The target is COG1872, a small protein from the Parcubacteria group.

Target sequence: MYIKVVVTPSARKEKIEEKKDGALIISVREPASGNNANKRVREIIAFREGVSVAQVRILTGHHSRAKMISVLNR

Starting minibinder sequence: MTLRELAAEIRAEFERFIDEHYDELMALVEAAGSEIEAGERLHAIAEAFVREHGGSSFSERQSADLTDQLFDILQDRMQ

In silico complex, binder last:
Amino acid sequence: MYIKVVVTPSARKEKIEEKKDGALIISVREPASGNNANKRVREIIAFREGVSVAQVRILTGHHSRAKMISVLNR
Amino acid sequence: MTLRELAAEIRAEFERFIDEHYDELMALVEAAGSEIEAGERLHAIAEAFVREHGGSSFSERQSADLTDQLFDILQDRMQ
């Protein structure tokens, strides 16, 4: 399953919005530097989808706000 | 050796691996039919590297985090 995500790093509050087409807009408190924002995004999606973090992969856009994320069901 | 030190060593080893196999990695990306497929192939390489060099030292979560870090390194080096 693939999910399009737009990430806002360094936000004051953590927030998740779902668009009509299934894309997610995710605000995280963590900065973009290093992998901190990406790690939190993977955690959020894992929790939402009921899977482990290991099943959530950022396939494109590691350094971009717009990301394609893969979620593997067991 | 601490898990943090092991992870740092694995990241350094992965950079050397990329240098040693750069042409092979580029050929693998160029053979992919899409950006998503290229990403899946490179992610699988990073994942296998963590499994090979980390063994049972890391939890599933720690392995996934390190894999994402290696994949990030790989994408940066292969721009």
């Amino acid at each position: 399953m693939y999910i399009k995500v737009v990430v806002t790093p360094s936000a004051r509050k953590e927030k998740i919005e779902e668009k009509k087409d299934g894309a997610l807009i995710i605000s995280v408190r963590e900065p973009a530097s290093g992998n901190n924002a990406n790690k939190r995004v993977r955690e959020i999606i894992a929790f939402r989808e009921g899977v482990s973090v290991a099943q959530v992969r950022i396939l494109t856009g590691h350094h971009s706000r717009a990301k394609m994320i893969s979620v593997l069901n067991r | 050796m601490t898990l943090r030190e092991l992870a740092a060593e694995i990241r350094a080893e992965f950079e050397r691996f990329i240098d040693e196999h750069y042409d092979e990695l580029m050929a693998l990306v160029e053979a992919a039919g899409s950006e998503i497929e290229a990403g899946e192939r490179l992610h699988a390489i990073a994942e296998a590297f963590v499994r090979e060099h980390g063994g049972s030292s890391f939890s599933e979560r720690q392995s996934a985090d390190l894999t994402d870090q290696l994949f990030d390194i790989l994408q940066d080096r292969m721009q």

The target's site spans strand residues Tyr2, Arg57 to Thr60 and Met68, helical residues Asn38, Lys39, Arg42, Val53 and Ala54, and loop residues Asn35, Ser52, His62 and His63.

Every structure and binding outcome here is computed rather than measured. Each trial mutates the template, meaning the best binder so far.

## Trial 1

Q: The starting binder has no reliable pose, so its contacts are unknown. What follows from mutating arginine 61 to lysine and aspartate 72 to leucine, both in helix 3?

A: The pair is predicted to weaken binding. The variant's placement is also uncertain, so contacts cannot explain why.

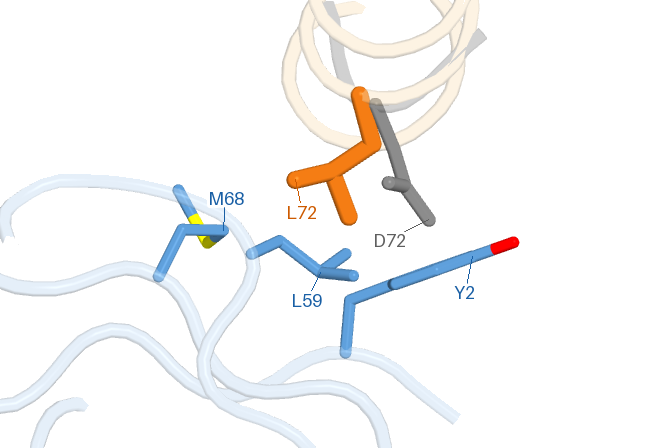
Aspartate 72 to leucine near target Tyr2, Leu59 and Met68, with the old side chain (gray) overlaid on the new (orange) and the target in blue. Dashes in these pictures mark polar contacts in a single prediction; the text goes by what most predictions agree on, which may be fewer bonds.

## Trial 2

Q: What about glycine 39 to isoleucine in helix 2, with aspartate 65 to alanine and aspartate 68 to glutamate in helix 3?

A: The modelled interaction gets weaker, with no dependable pose to interpret.

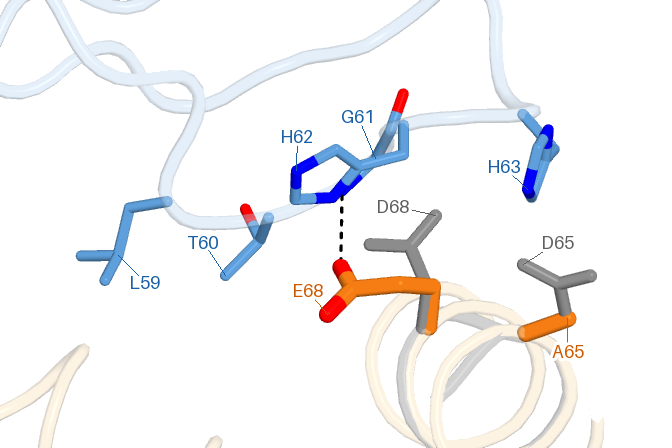
Aspartate 65 to alanine and aspartate 68 to glutamate, near target Leu59 to His63.

## Trial 3

Q: How do phenylalanine 71 to aspartate and leucine 74 to isoleucine fare in helix 3?

A: Together they are predicted to be deleterious. The interface remains unresolved.

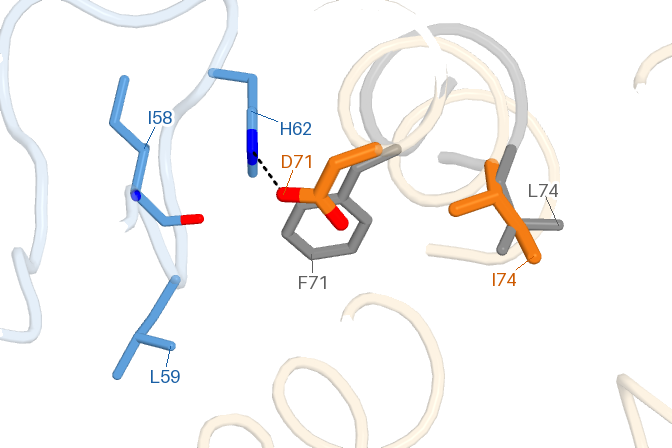
Phenylalanine 71 to aspartate and leucine 74 to isoleucine, near target Ile58, Leu59 and His62.

## Trial 4

Q: What if isoleucine 36 to valine and histidine 43 to leucine, in helix 2, accompany aspartate 72 to leucine?

A: This variant is expected to be a weaker binder, and its contacts are too uncertain to suggest a cause.

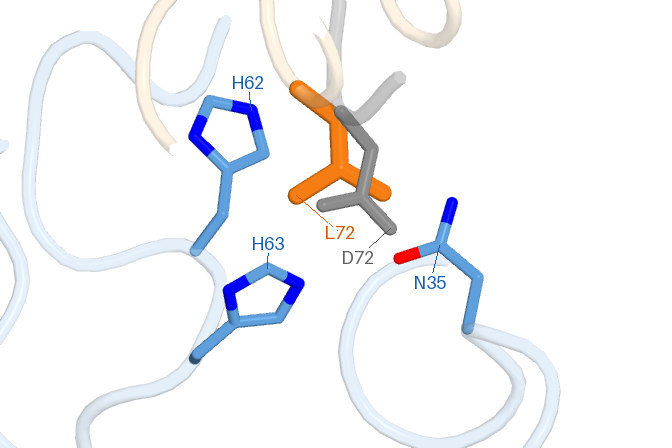
Aspartate 72 to leucine, near target Asn35, His62 and His63.

## Trial 5

Q: What comes of glutamate 35 to serine and histidine 43 to glutamine in helix 2, plus aspartate 76 to serine in helix 3?

A: The set is predicted to weaken binding. Two negative charges go, but no trustworthy pose shows whether that matters.

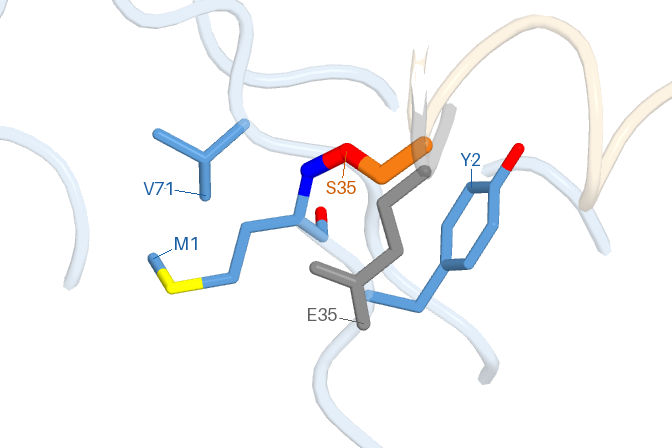
Glutamate 35 to serine, near target Met1, Tyr2 and Val71.

## Trial 6

Q: How about the helix 3 neighbours, alanine 64 to tyrosine and aspartate 65 to glutamate?

A: Enlarging both is predicted to be deleterious, for no clear structural reason.

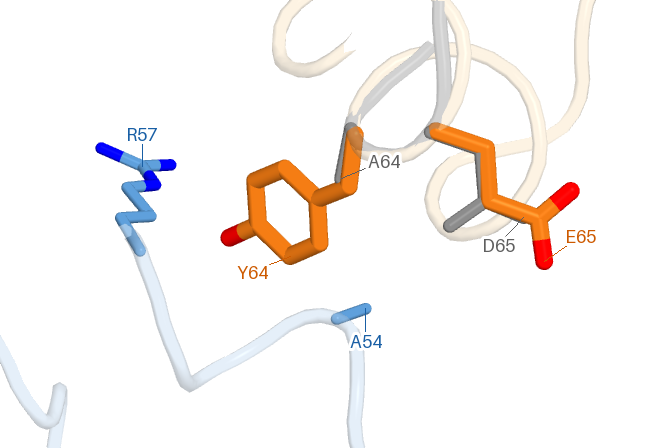
Alanine 64 to tyrosine and aspartate 65 to glutamate, near target Ala54 and Arg57.

## Trial 7

Q: What do aspartate 68 to lysine and phenylalanine 71 to isoleucine do?

A: The modelled interaction weakens, again without a settled pose. The starting design remains the template.

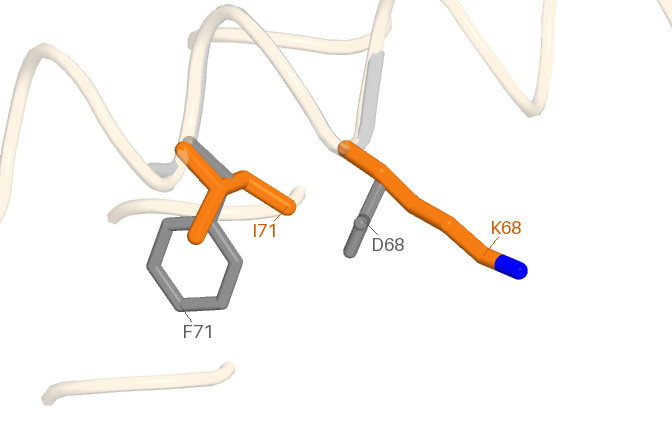
Aspartate 68 to lysine and phenylalanine 71 to isoleucine, with no target residue close enough to draw.

## Trial 8

Q: What about arginine 61 to alanine and aspartate 72 to glycine?

A: The pair is predicted to strengthen binding and enters the template. A credible pose appears, with binder Ala61 grazing target Val53 and the binder's Gly72 backbone hydrogen-bonding to target His63. Removing arginine may ease repulsion from this positively charged site, though neither mutation is tested alone.

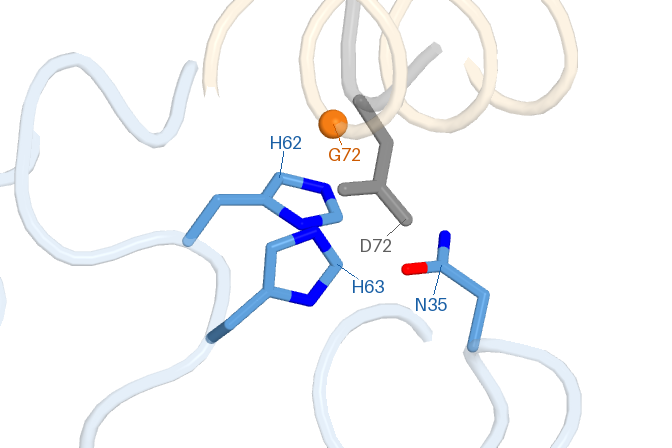
Aspartate 72 to glycine, near target Asn35, His62 and His63.

## Trial 9

Q: What follows from alanine 61 to serine, aspartate 65 to asparagine and phenylalanine 71 to alanine? The old residues respectively graze target Val53, lean on target Lys39, and rest against target Ile58 and Leu59.

A: The result is expected to be a much stronger binder and becomes the template. Binder Ser61 and Asn65 keep those contacts, Asn65 adds a hydrogen bond to target Arg42, and binder Ala71 has no lasting partner.

Elsewhere, binder Asp68 meets target Arg42 and binder Gln75 bonds to the target's Ile58 backbone, while binder His43 leaves target Leu59 and the Gly72 bond disappears. Removing the bulky ring may let helix 3 settle differently, but credit belongs to the set.

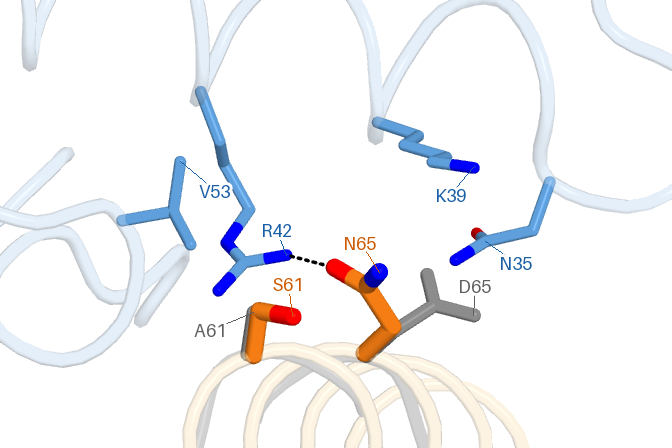
Alanine 61 to serine and aspartate 65 to asparagine, near target Lys39, Arg42 and Val53.

## Trial 10

Q: How do isoleucine 36 to phenylalanine and aspartate 76 to glutamine fare? The isoleucine nestles against target Tyr2 and Met68, and the aspartate hydrogen-bonds to target His63.

A: The modelled interaction gets much weaker, and the pose becomes unreliable. Either larger side chain may crowd its partners.

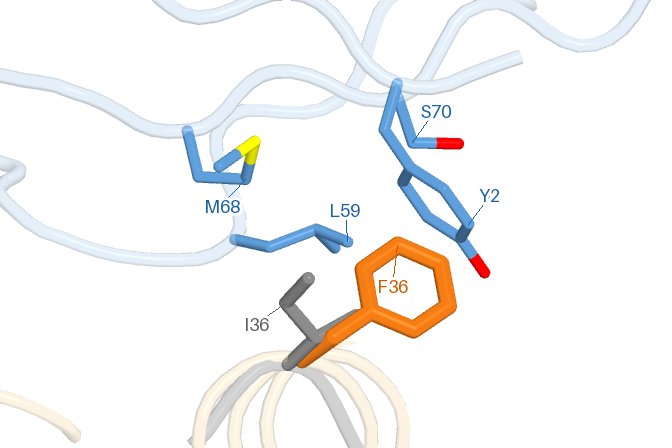
Isoleucine 36 to phenylalanine, overlaid on the template pose near target Tyr2 and Met68.

## Trial 11

Q: What about glutamate 40 to arginine, in helix 2, with aspartate 76 to glutamate beside target His63? Binder Glu40 hydrogen-bonds to the target's Tyr2, forms a salt bridge with its Arg57 and touches its Leu59.

A: The pair is predicted to be strongly deleterious, leaving no dependable pose. Repulsion between the new arginine and target Arg57 plausibly contributes.

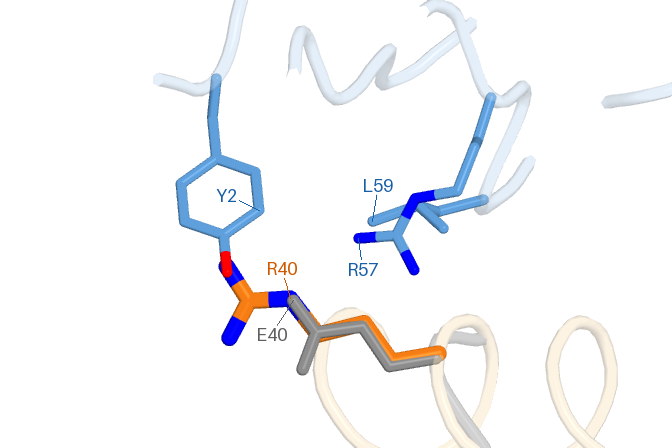
Glutamate 40 to arginine, overlaid near target Tyr2, Arg57 and Leu59.

## Trial 12

Q: Binder His43 lies against target Arg57, and binder Asp76 bonds to target His63. What do histidine 43 to phenylalanine and aspartate 76 to asparagine do?

A: They are predicted to be roughly neutral and are not kept. The phenylalanine touches target Arg57 and Leu59, while the asparagine contacts His63 without the hydrogen bond. Gain and loss may cancel.

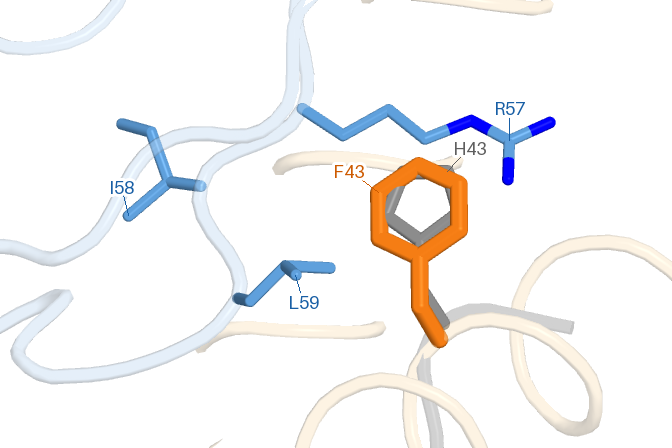
Histidine 43 to phenylalanine, near target Arg57 to Leu59.

## Trial 13

Q: What comes of glutamate 35 to aspartate and aspartate 76 to serine, shortening residues that touch target Thr60 and His63, respectively?

A: A much weaker binder is expected. Its placement is uncertain, perhaps because the shorter side chains cannot reach their partners.

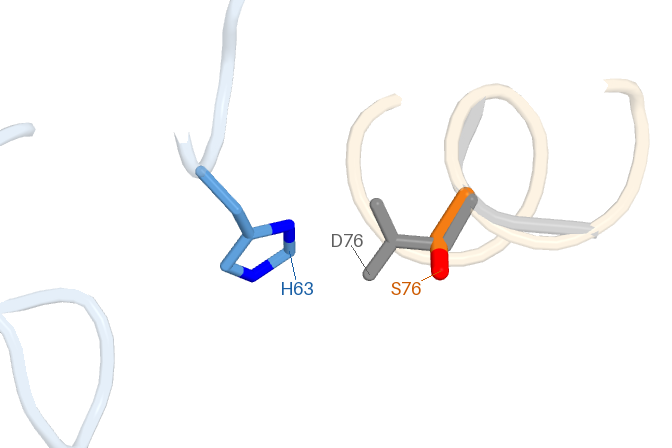
Aspartate 76 to serine, overlaid near target His63.

## Trial 14

Q: How about glutamate 40 to tyrosine and aspartate 68 to tryptophan? The glutamate engages target Tyr2, Arg57 and Leu59, while the aspartate hydrogen-bonds to target Asn35 and His62 and touches target Arg42.

A: The pair is predicted to weaken binding greatly, and no reliable pose remains. Large aromatics probably substitute poorly for acids beside these arginines.

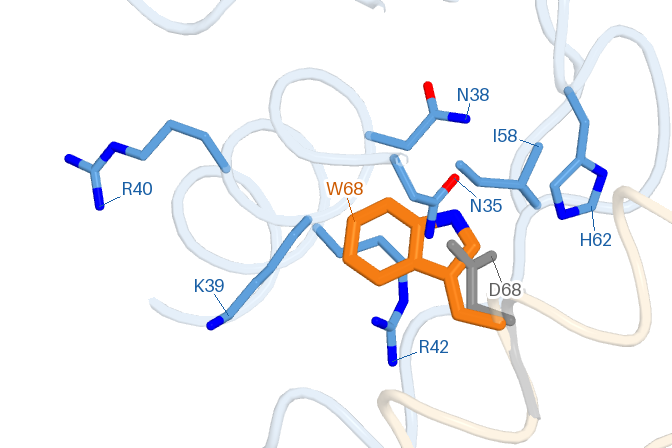
Aspartate 68 to tryptophan, overlaid near target Asn35, Arg42 and His62.

## Trial 15

Q: Binder Ser61 brushes target Val53, and binder Asn65 engages target Lys39 and Arg42. What follows from serine 61 to phenylalanine and asparagine 65 to aspartate?

A: The modelled interaction becomes far weaker and its geometry doubtful. The ring may not fit at position 61, although its effect is not isolated.

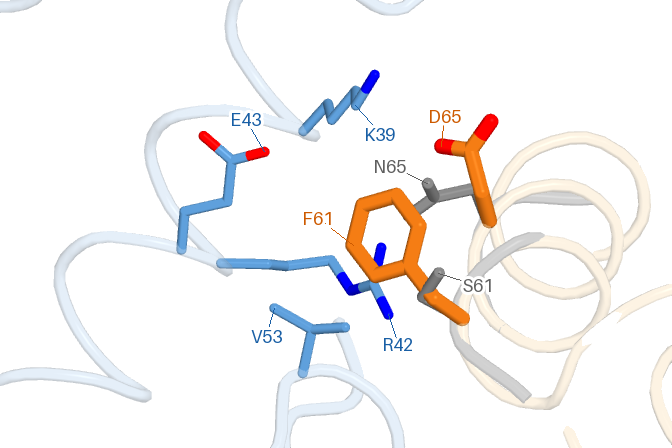
Serine 61 to phenylalanine and asparagine 65 to aspartate, overlaid near target Lys39, Arg42 and Val53.

## Trial 16

Q: What do glycine 39 to tyrosine, alanine 71 to asparagine and glutamine 75 to serine do? The glycine grazes target Leu59, the alanine lacks a steady partner, and the glutamine hydrogen-bonds to the target backbone at Ile58, Leu59 and His62.

A: They are predicted to be strongly deleterious. The tyrosine meets target Leu59 and Thr60, and the asparagine bonds to the Ile58 backbone and touches His62, but the serine only skims Leu59 and His62. Binder Glu35 and Ile36 lose target Thr60 and Met68, respectively, suggesting that added bulk displaces helix 2.

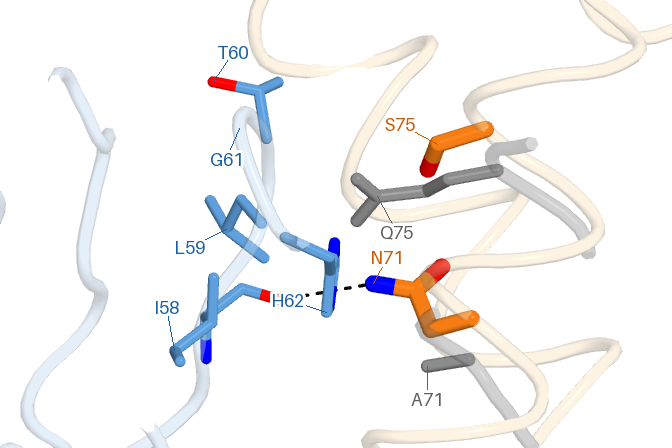
Alanine 71 to asparagine and glutamine 75 to serine, near target Ile58 to His62.

## Trial 17

Q: What about asparagine 65 to aspartate and glutamine 75 to asparagine? The old residues hydrogen-bond to target Arg42 and the target backbone, respectively.

A: The modelled interaction gets stronger, and both mutations join the template. Binder Asp65 hydrogen-bonds to target Asn35, binder Asn75 only brushes target Leu59 and His62, and binder Asp68 loses its bonds to His62. Extra negative charge may suit this basic site, but the contacts alone do not explain the gain.

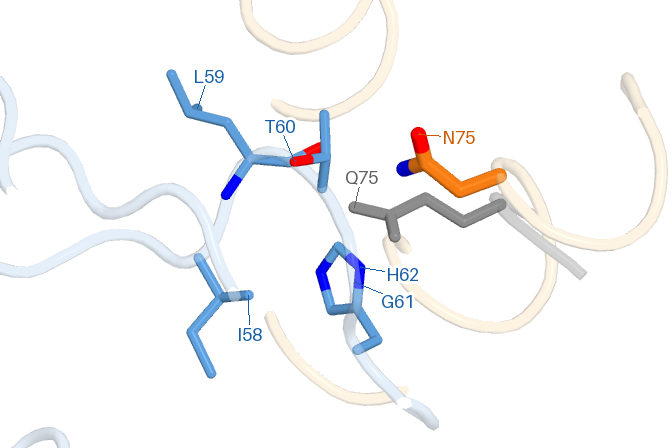
Glutamine 75 to asparagine, near target Ile58 to His62.

## Trial 18

Q: How do isoleucine 36 to valine and glutamate 40 to lysine fare? The isoleucine touches target Tyr2 and Met68, and the glutamate target Tyr2 and Leu59.

A: This is expected to be a much weaker binder. The valine misses Met68, the lysine still bonds to Tyr2 but rests only on Leu59, and binder Asp68 loses its bond to target Asn35. Reduced packing and reversed charge may both contribute.

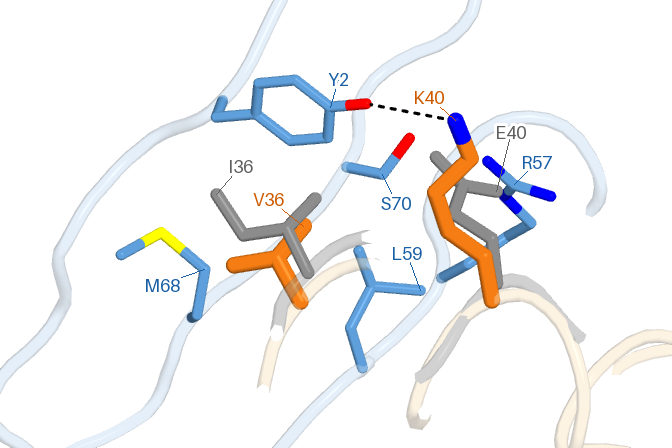
Isoleucine 36 to valine and glutamate 40 to lysine, near target Tyr2, Arg57, Leu59 and Met68.

## Trial 19

Q: Binder Glu35 touches target Thr60, and binder Gln69, in helix 3, touches target Asn35. What comes of glutamate 35 to glutamine and glutamine 69 to histidine?

A: The pair is predicted to weaken binding sharply. The new glutamine scarcely reaches Thr60, and although the histidine still meets Asn35, binder Asp65 loses its hydrogen bond there. The ring may disturb this polar cluster.

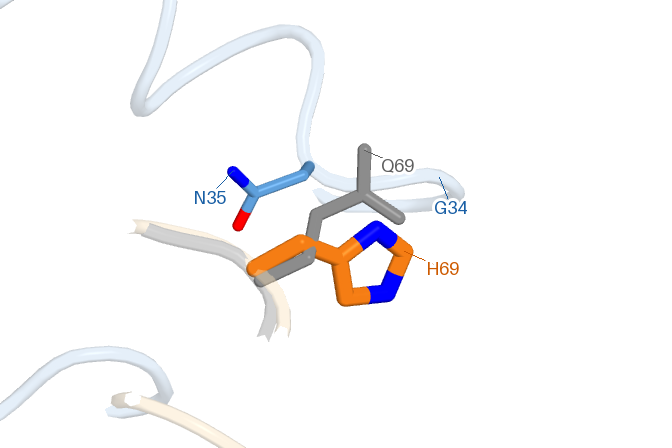
Glutamine 69 to histidine, near target Gly34 and Asn35.

## What the predictions favor

The best design comes from trial 17 and is expected to be a far stronger binder than the start. It carries arginine 61 to serine, phenylalanine 71 to alanine, aspartate 72 to glycine and glutamine 75 to asparagine.

Final sequence: MTLRELAAEIRAEFERFIDEHYDELMALVEAAGSEIEAGERLHAIAEAFVREHGGSSFSESQSADLTDQLAGILNDRMQ

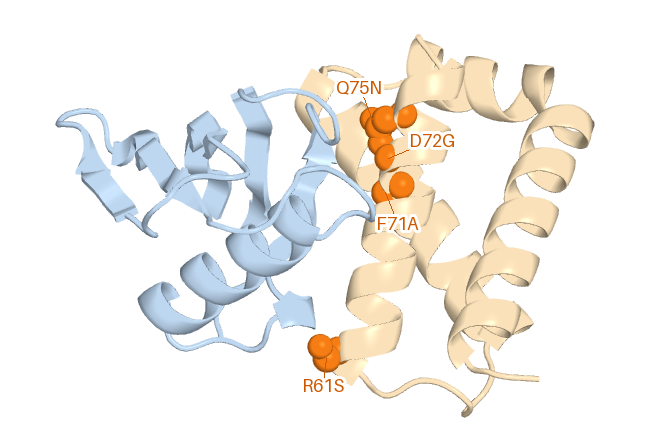
The final complex, with the target pale blue, the binder pale orange and side chains differing from the start as orange spheres.

On binder helix 2, the predictions favor glutamate 35 against target Thr60, hydrophobic isoleucine 36 against target Tyr2 and Met68, and acidic glutamate 40 at target Tyr2 and Leu59. Position 43, beside target Arg57, appears to accept histidine or phenylalanine.

On helix 3, they favor short acids: aspartates 65 and 68 hydrogen-bond to target Asn35, and aspartate 76 to target His63. Binder Gln69 also touches Asn35, while binder Glu60 and Ala64 rest on target Ala54.

Because mutations come in groups, preferences at single positions remain inferences. The predictions favor keeping binder positions 61, 71 and 72 small, and avoiding positive charge at 40 and bulky aromatics at 36, 39, 40, 61 and 68.